The target is nicotinamide-nucleotide adenylyltransferase from the Parcubacteria group.

Target sequence: MTDFSNKTCLFPGRFQPFHTGQMMVLEGMVKLCGKVVVVIGSSDQRDTKEHPFSWDERREMVQRALQEKNLIEANVVIVGVPDVAEDAKWLDHVREKVGAFDAVWTGNPAVEKLCGSHGIEVKEIKKVPGFDGGKILQMMCDDDAFWDEKVPNAVAKYIKFIDGANRVRNLG

Starting minibinder, 67 residues: QKWLSSEEDITGAAIIAIQGFIDPKQTIEEFVLSEKFAEFMSDYFPDVEDVRKKIDLEKLEKLLEEN

Backbone model:
């Protein structure tokens, strides 16, 4: 068992939207890691079917979810990193935003390979049933209110406040 | 308080708990019965004993082996 208590650990993802499975991972990271950096990927993408929410909106989702769980004072930082043509430049962008880091918690095989090949410790998080951003967006497209059940309550309220389900439906 | 309720959600939450908190010396079954599992799951489900009854250990083991 790797001890992360003195380590800076990355949690990269698209977070379209930030969902309850991701909140479960983040809560675990807050308890186990010395510092957590939520890395919102594709930060330059918005208003498309695949990327309906801006990085500012996704940051707001994460912040509200943390506040709802009384974790706003936890050692958590949220940054955005744009899409880049070369994988190695992605790591450079992350280092520019956060400085040194020790580990990455990810379920994305490309991120695992990239980080592993650069000597970064990888904690694998397998994709799990029940929590899938693409399926949540599809529920919004289908006008299926069940999407509300798949995100933290604070995230659901925020998405309703910005009329986000309609936005997703109109983009699809 | 928003509770999760489906068997699919139980499976997903259990996989997250195992990957985050299981001790390398524990079996999955030992971890599911542990206090740490109960503490984690109680944030999301109102009755952890009901969660334990609904867990399919062979399914969890297979999902954790597959990528």

All structures and binding outcomes here are computed predictions, and none comes from an experiment.

Trial 1 makes D9P and L63N in the starting design, our first template, and the model expects binding to fall sharply. Binder Asp9, in helix 1, rests against target Phe131 and forms a salt bridge with target Lys150, while binder Leu63 only grazes the target. The variant cannot be placed reliably. Proline removes the charge and may distort the helix, though losing a leucine from helix 5 could also unsettle the fold.

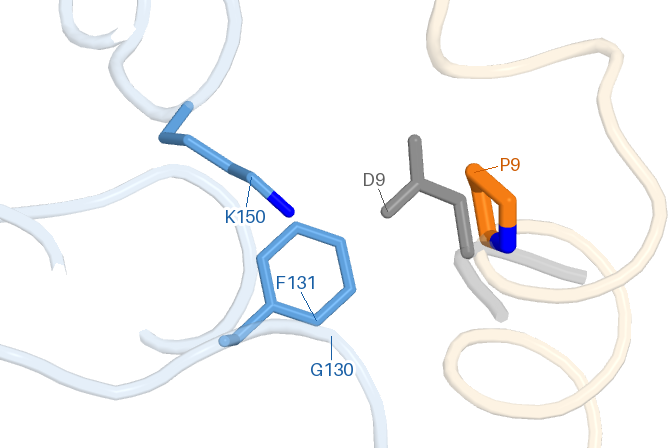
D9P beside target Gly130, Phe131 and Lys150, with the old side chain gray, the new one orange and target residues blue. Throughout, dashed lines are the polar contacts of just the one model drawn; the text goes by what most predictions agree on, which may be fewer bonds.

In trial 2, the I16V and Q19R form is predicted to grip the target far less tightly. Binder Ile16 fits against target Gly21, Met24, Val25 and Val128, and binder Gln19 hydrogen-bonds to the backbone of target Lys126. No dependable complex emerges afterwards. Valine may underfill that hydrophobic patch, or arginine may fit poorly along the backbone.

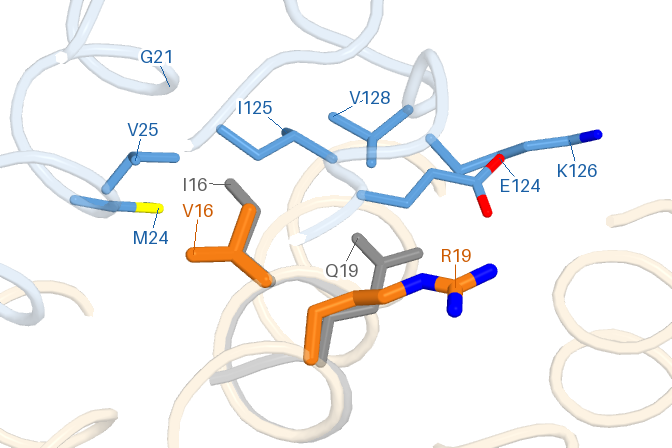
I16V and Q19R among target Gly21, Met24, Val25, Ile125, Lys126 and Val128.

Trial 3, I22F with P24E, is a probable wash in the model. Both positions lie in a binder loop. Glu24 gives up the proline's contact with target Met1, which the new Phe22 just brushes, and binder Phe21 loses target Gly28. These contacts seem to matter little, and the template stays.

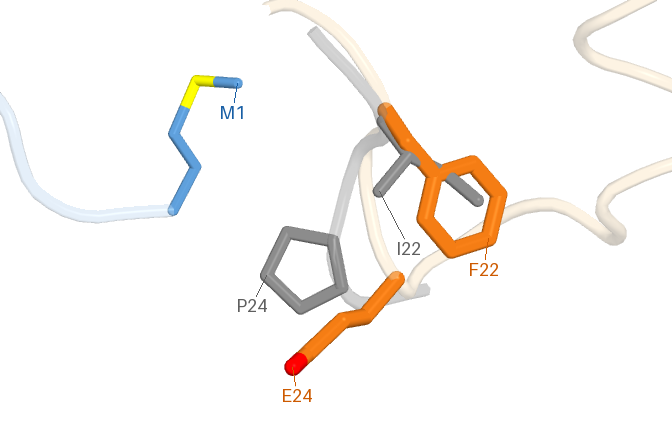
P24E and I22F shown with target Met1.

With trial 4's A13V and D43E, the binder is expected to bind much more weakly. Binder Ala13 touches target Met24, and binder Asp43 sits near the similarly charged target Glu27. The variant has no trustworthy placement. Branched valine may crowd the helix 1 face, while glutamate keeps the unfavorable negative charge on a longer arm.

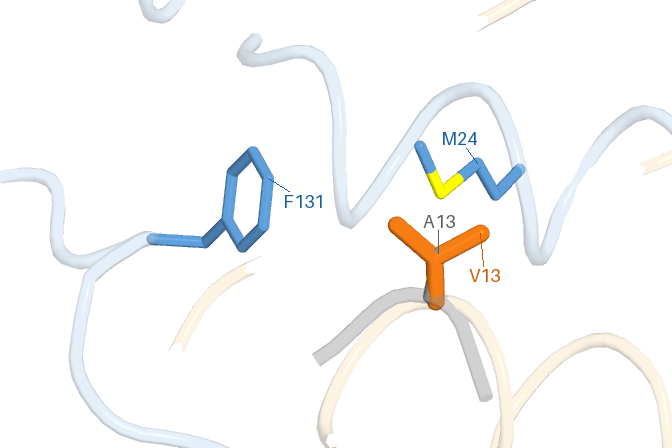
A13V with target Met24 and Phe131.

For trial 5, D9Y and E66D, the model expects binding to drop steeply and finds no convincing arrangement. Tyrosine is bulky and cannot replace binder Asp9's salt bridge to target Lys150. Binder Glu66 bonds to target Lys126 through its own backbone, which aspartate could in principle also do. That casts some suspicion on the tyrosine, but the pair leaves the cause open.

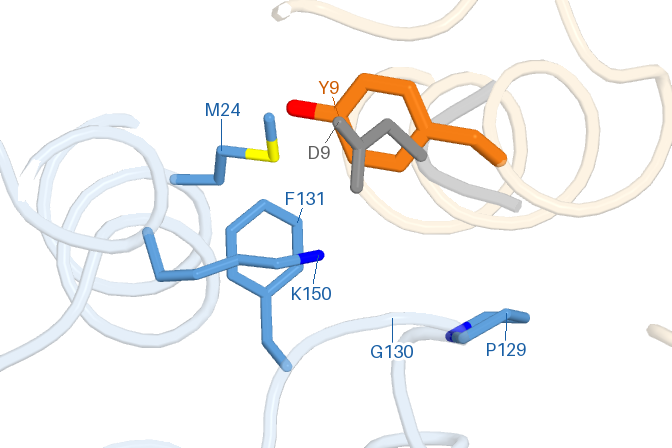
D9Y with target Met24, Pro129, Gly130, Phe131 and Lys150.

The F21N and E66Y form in trial 6 has a weaker predicted grip. Binder Phe21 lies against target Gly28 and Leu32, whereas the smaller, polar Asn21 merely skims target Lys31. Binder Tyr66 also loses the backbone hydrogen bond to target Lys126. A new salt bridge from binder Asp43 to target Lys69 apparently fails to make up for these losses.

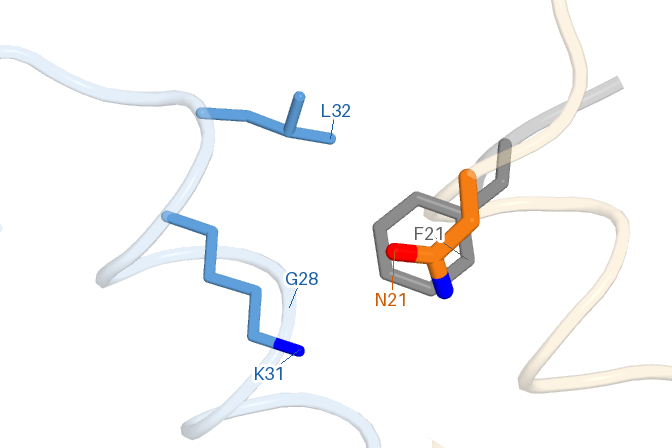
F21N with target Gly28, Lys31 and Leu32.

Trial 7 pairs G12L with N67V: a probable large impairment, with no reliable modelled complex. Binder Gly12 lies just within reach of target Val128 and Pro129, and the binder's terminal Asn67 grazes target Lys126. A glycine with little contact does not necessarily mark a cavity. It may let helix 1 approach the target loop closely, in which case leucine would be an obstruction.

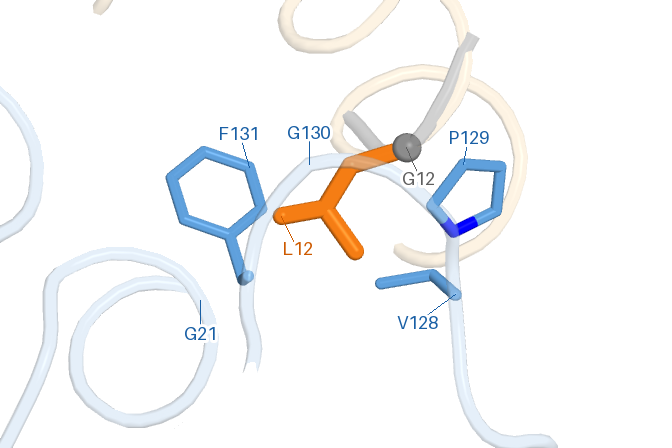
G12L, laid onto the earlier design's pose, with target Gly21 and Val128 through Phe131.

Given K2L and E65F in trial 8, the binder is predicted to bind far less strongly. Binder Lys2 forms a salt bridge with target Asp148 and hydrogen-bonds to the backbone of target Asp148 and Val151, while binder Glu65 has no lasting contact. The model cannot settle on a placement for the variant. Lost polar contacts might be responsible, but so might putting hydrophobic groups at two formerly charged positions.

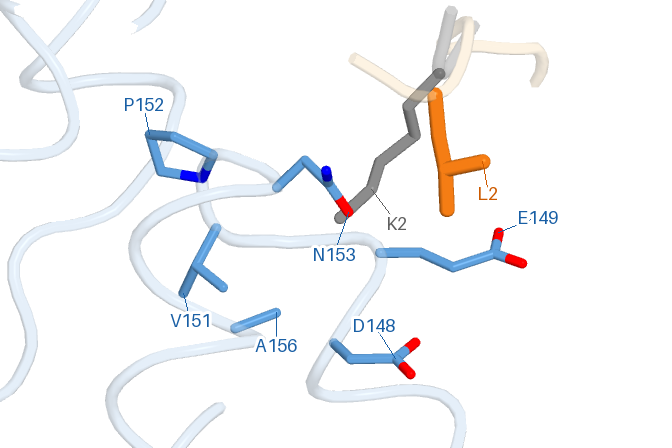
K2L with target Asp148, Glu149, Val151 and Asn153.

For trial 9, I15L and D43R, the model expects binding to rise substantially. Binder Leu15 keeps the contact with target Val128 and adds Pro129. In helix 3, Arg43 replaces a like-charge encounter with a salt bridge to target Glu27. It does sit near the positive target Lys31, but that lysine gains a salt bridge with binder Glu39. The charge reversal is an appealing explanation, although the leucine may contribute. Both substitutions enter the template.

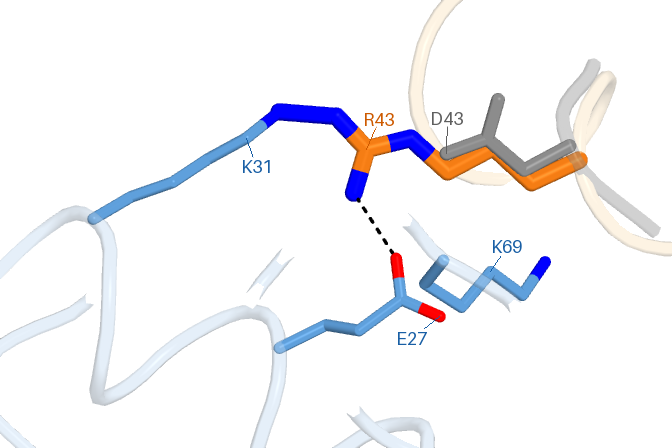
D43R with target Glu27, Lys31 and Lys69.

Trial 10's L15I and Y44S form is computed to hold the target much less tightly than the new template, with no credible pose. Binder position 15 simply returns to its starting residue. Binder Tyr44 covers target Met24 and hydrogen-bonds to target Glu27, and serine is probably too short to do either. Since isoleucine was compatible with the starting complex, losing the ring is the likelier cause.

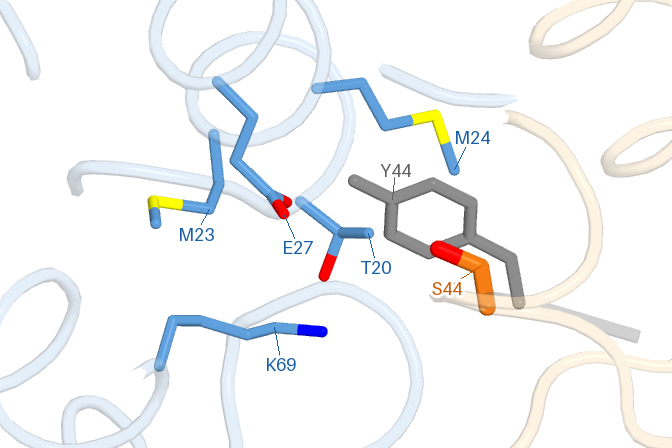
Y44S with target Thr20, Met23, Met24, Glu27 and Lys69.

Trial 11 brings A13G and G20I: a probable improvement in predicted binding. Binder Gly20 makes only glancing contacts, whereas Ile20 settles against target Val25, Gly28 and Trp105, apparently filling vacant hydrophobic space. Binder Gly13 retains only a light touch on target Met24. Elsewhere, binder Phe40 and Arg43 gain packing against target Glu27, and Arg43 bonds to target Lys69, although binder Glu39 loses its salt bridge. The contacts point toward the isoleucine without isolating it, and both substitutions are carried forward.

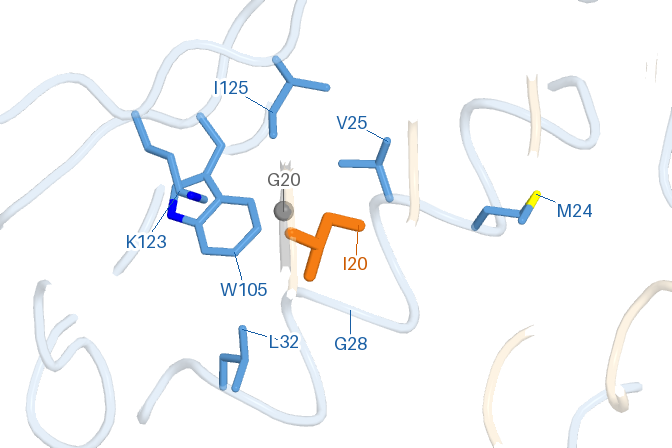
G20I among target Val25, Gly28, Leu32, Trp105 and Ile125.

With D23E and D50E in trial 12, the binder is expected to bind about as strongly. Binder positions 23, in a loop, and 50, in helix 4, make no persistent target contact before or after. Lengthening these acids preserves their charge and offers the target nothing new, so the template is kept.

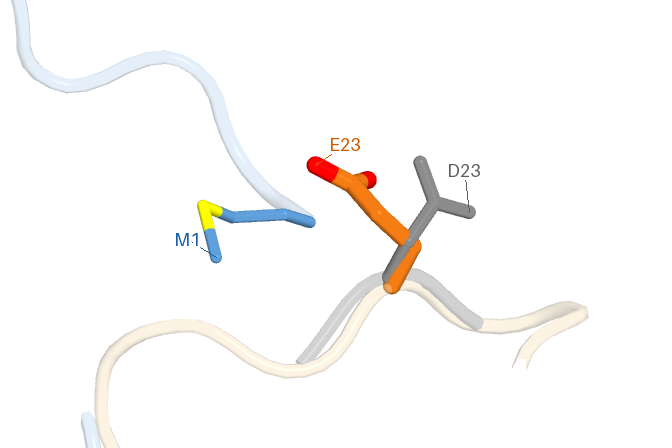
D23E shown with target Met1.

For trial 13, K2A and E8S, the model expects binding to hold. Binder Ala2 loses the lysine's contacts with target Asp148, Glu149 and Asn153, and binder Ser8 only skims target Pro129 and Gly130, where the glutamate rested. Binder Thr11 picks up target Pro129. Neither original side chain looks essential in this template, which cautions against blaming trial 8 on the missing lysine alone. Neither substitution is adopted.

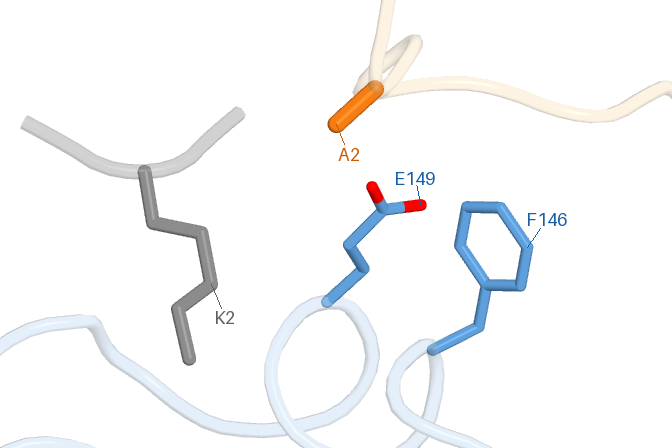
K2A, with the old binder laid onto the new pose, and target Phe146 and Glu149.

The L15I and D23E form of trial 14 is predicted to grip about as tightly, leaving the template unchanged. Binder Ile15 keeps target Val128 but loses Pro129, and binder Glu23 brushes target Met1. Because the reversal at position 15 costs so little here, D43R probably drove the gain in trial 9, and Y44S the loss in trial 10.

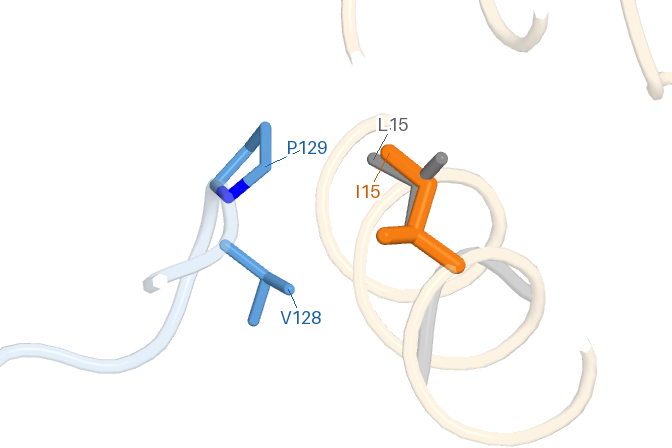
L15I with target Val128 and Pro129.

Trial 15, D9K with L15M, is a probable wash by prediction and is not carried forward. Binder Lys9 loses the salt bridge but lies along target Gly130, Phe131 and Lys150 and hydrogen-bonds to the backbone of target Glu149. Binder Met15 covers target Val128 and Pro129 as leucine does. The acid at position 9 therefore seems replaceable, perhaps because the new contacts compensate.

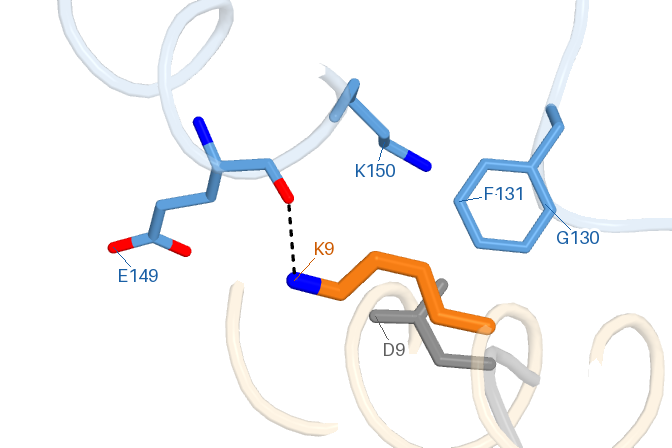
D9K with target Gly130, Phe131, Glu149 and Lys150.

If the binder takes F40I and R43I, as in trial 16, it is predicted to bind less strongly. Binder Phe40 presses against target Met24 and Glu27, while Arg43 pairs with that glutamate and hydrogen-bonds to target Lys69. Both isoleucines hardly reach their partners. Binder Ile16, Ile20 and Tyr44 also lose some packing, suggesting that shorter, branched residues on helix 3 loosen the neighboring interface too.

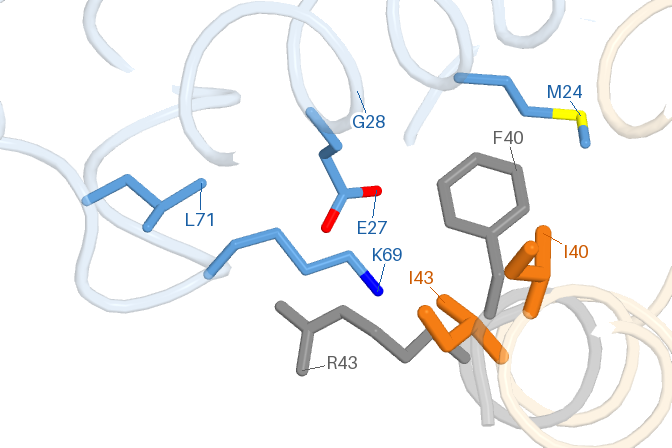
R43I and F40I with target Met24, Glu27, Gly28, Lys69 and Leu71.

For trial 17, L15P and Q19Y, the model expects binding to fall a long way and offers no reliable complex. Binder Leu15 meets target Val128 and Pro129, and binder Gln19 runs along target Ile125 and Lys126. Proline within helix 1 probably disrupts its backbone, and tyrosine is unlikely to reproduce glutamine's hydrogen bond to the target backbone. Either could be enough.

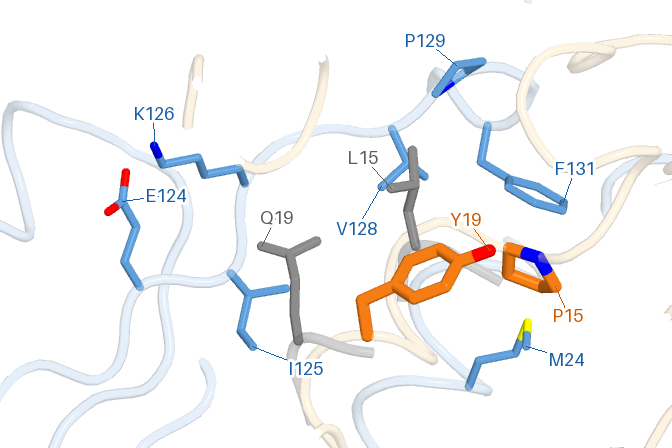
Q19Y and L15P, laid onto the earlier design's pose, with target Ile125, Lys126, Val128 and Pro129.

In trial 18, the D9N and Y44F form has about the same computed grip, and the template stands. Binder Asn9 trades the salt bridge for hydrogen bonds to target Lys150 and the backbone of target Glu149, while binder Glu8 takes over pairing with that lysine. Binder Phe44 loses the hydrogen bond to target Glu27 but still contacts target Met23, Met24, Glu27 and Lys69. Taken with Y44S, this suggests that the ring matters more than the hydroxyl.

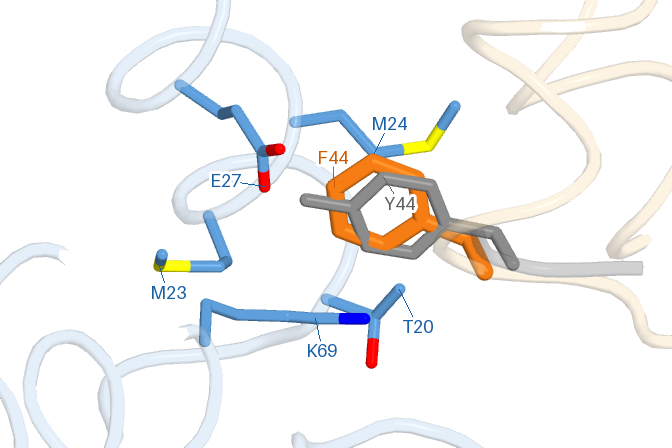
Y44F with target Thr20, Met23, Met24, Glu27 and Lys69.

Trial 19 combines L4A and E8R: probably no real change in predicted binding, so neither is kept. Binder Ala4 loses the leucine's contacts with target Thr20 and Phe131. Binder Arg8 still lies over target Pro129 and Gly130, though near the positive target Lys135. New contacts, including binder Thr11 with target Pro129 and binder Phe45 with target Met24, may offset the cost.

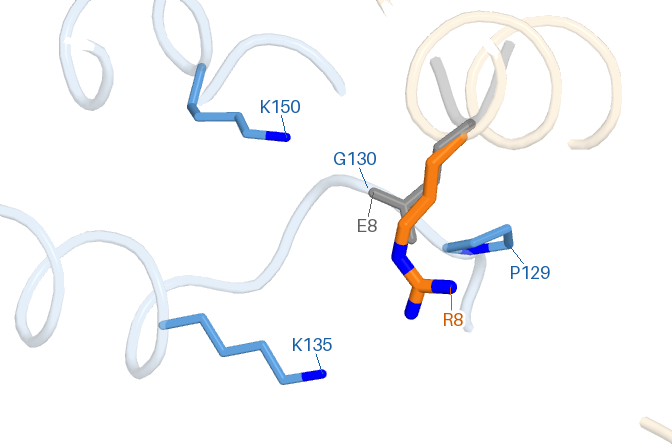
E8R with target Pro129, Gly130, Lys135 and Lys150.

The best design overall is the trial 11 template, carrying A13G, I15L, G20I and D43R. It is predicted to bind far better than the start, with a confidently modelled interface.

Final sequence: QKWLSSEEDITGGALIAIQIFIDPKQTIEEFVLSEKFAEFMSRYFPDVEDVRKKIDLEKLEKLLEEN

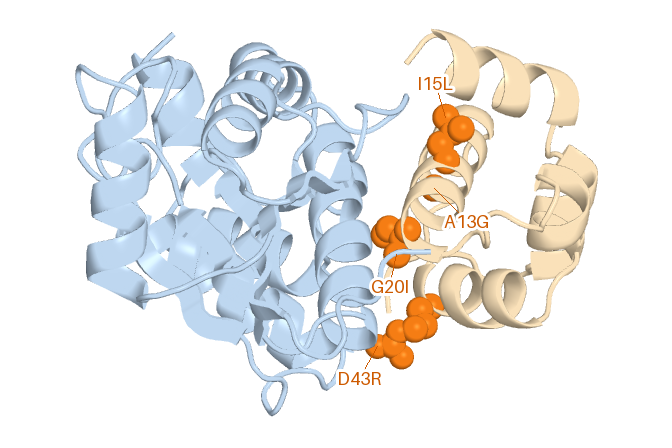
The whole final complex, with the target pale blue, the binder pale orange and side chains that differ from the start as orange spheres.

The predictions favor a hydrophobic face on binder helix 1, with Ile16 against target Met24, Val25 and Val128, Ile20 reaching target Trp105, and Phe21 beside target Leu32. Binder position 15 accepts leucine, isoleucine or methionine, and Gln19 supplies hydrogen bonding to the target backbone. On binder helix 3, they favor aromatic rings at 40 and 44 over target Met24, and arginine at 43 to complement target Glu27. Binder positions 2, 4, 8 and 9 tolerate several changes despite their contacts, as does the loop at 22 to 24.

Because the substitutions come in pairs, the cautions for single binder positions remain inferences. The predictions favor keeping positions 12 and 13 small, and avoiding proline in helix 1, tyrosine at 9, bulky replacements for Gln19, an acid at 43, and smaller side chains at 16, 21, 40 or 44 that sacrifice hydrophobic contact.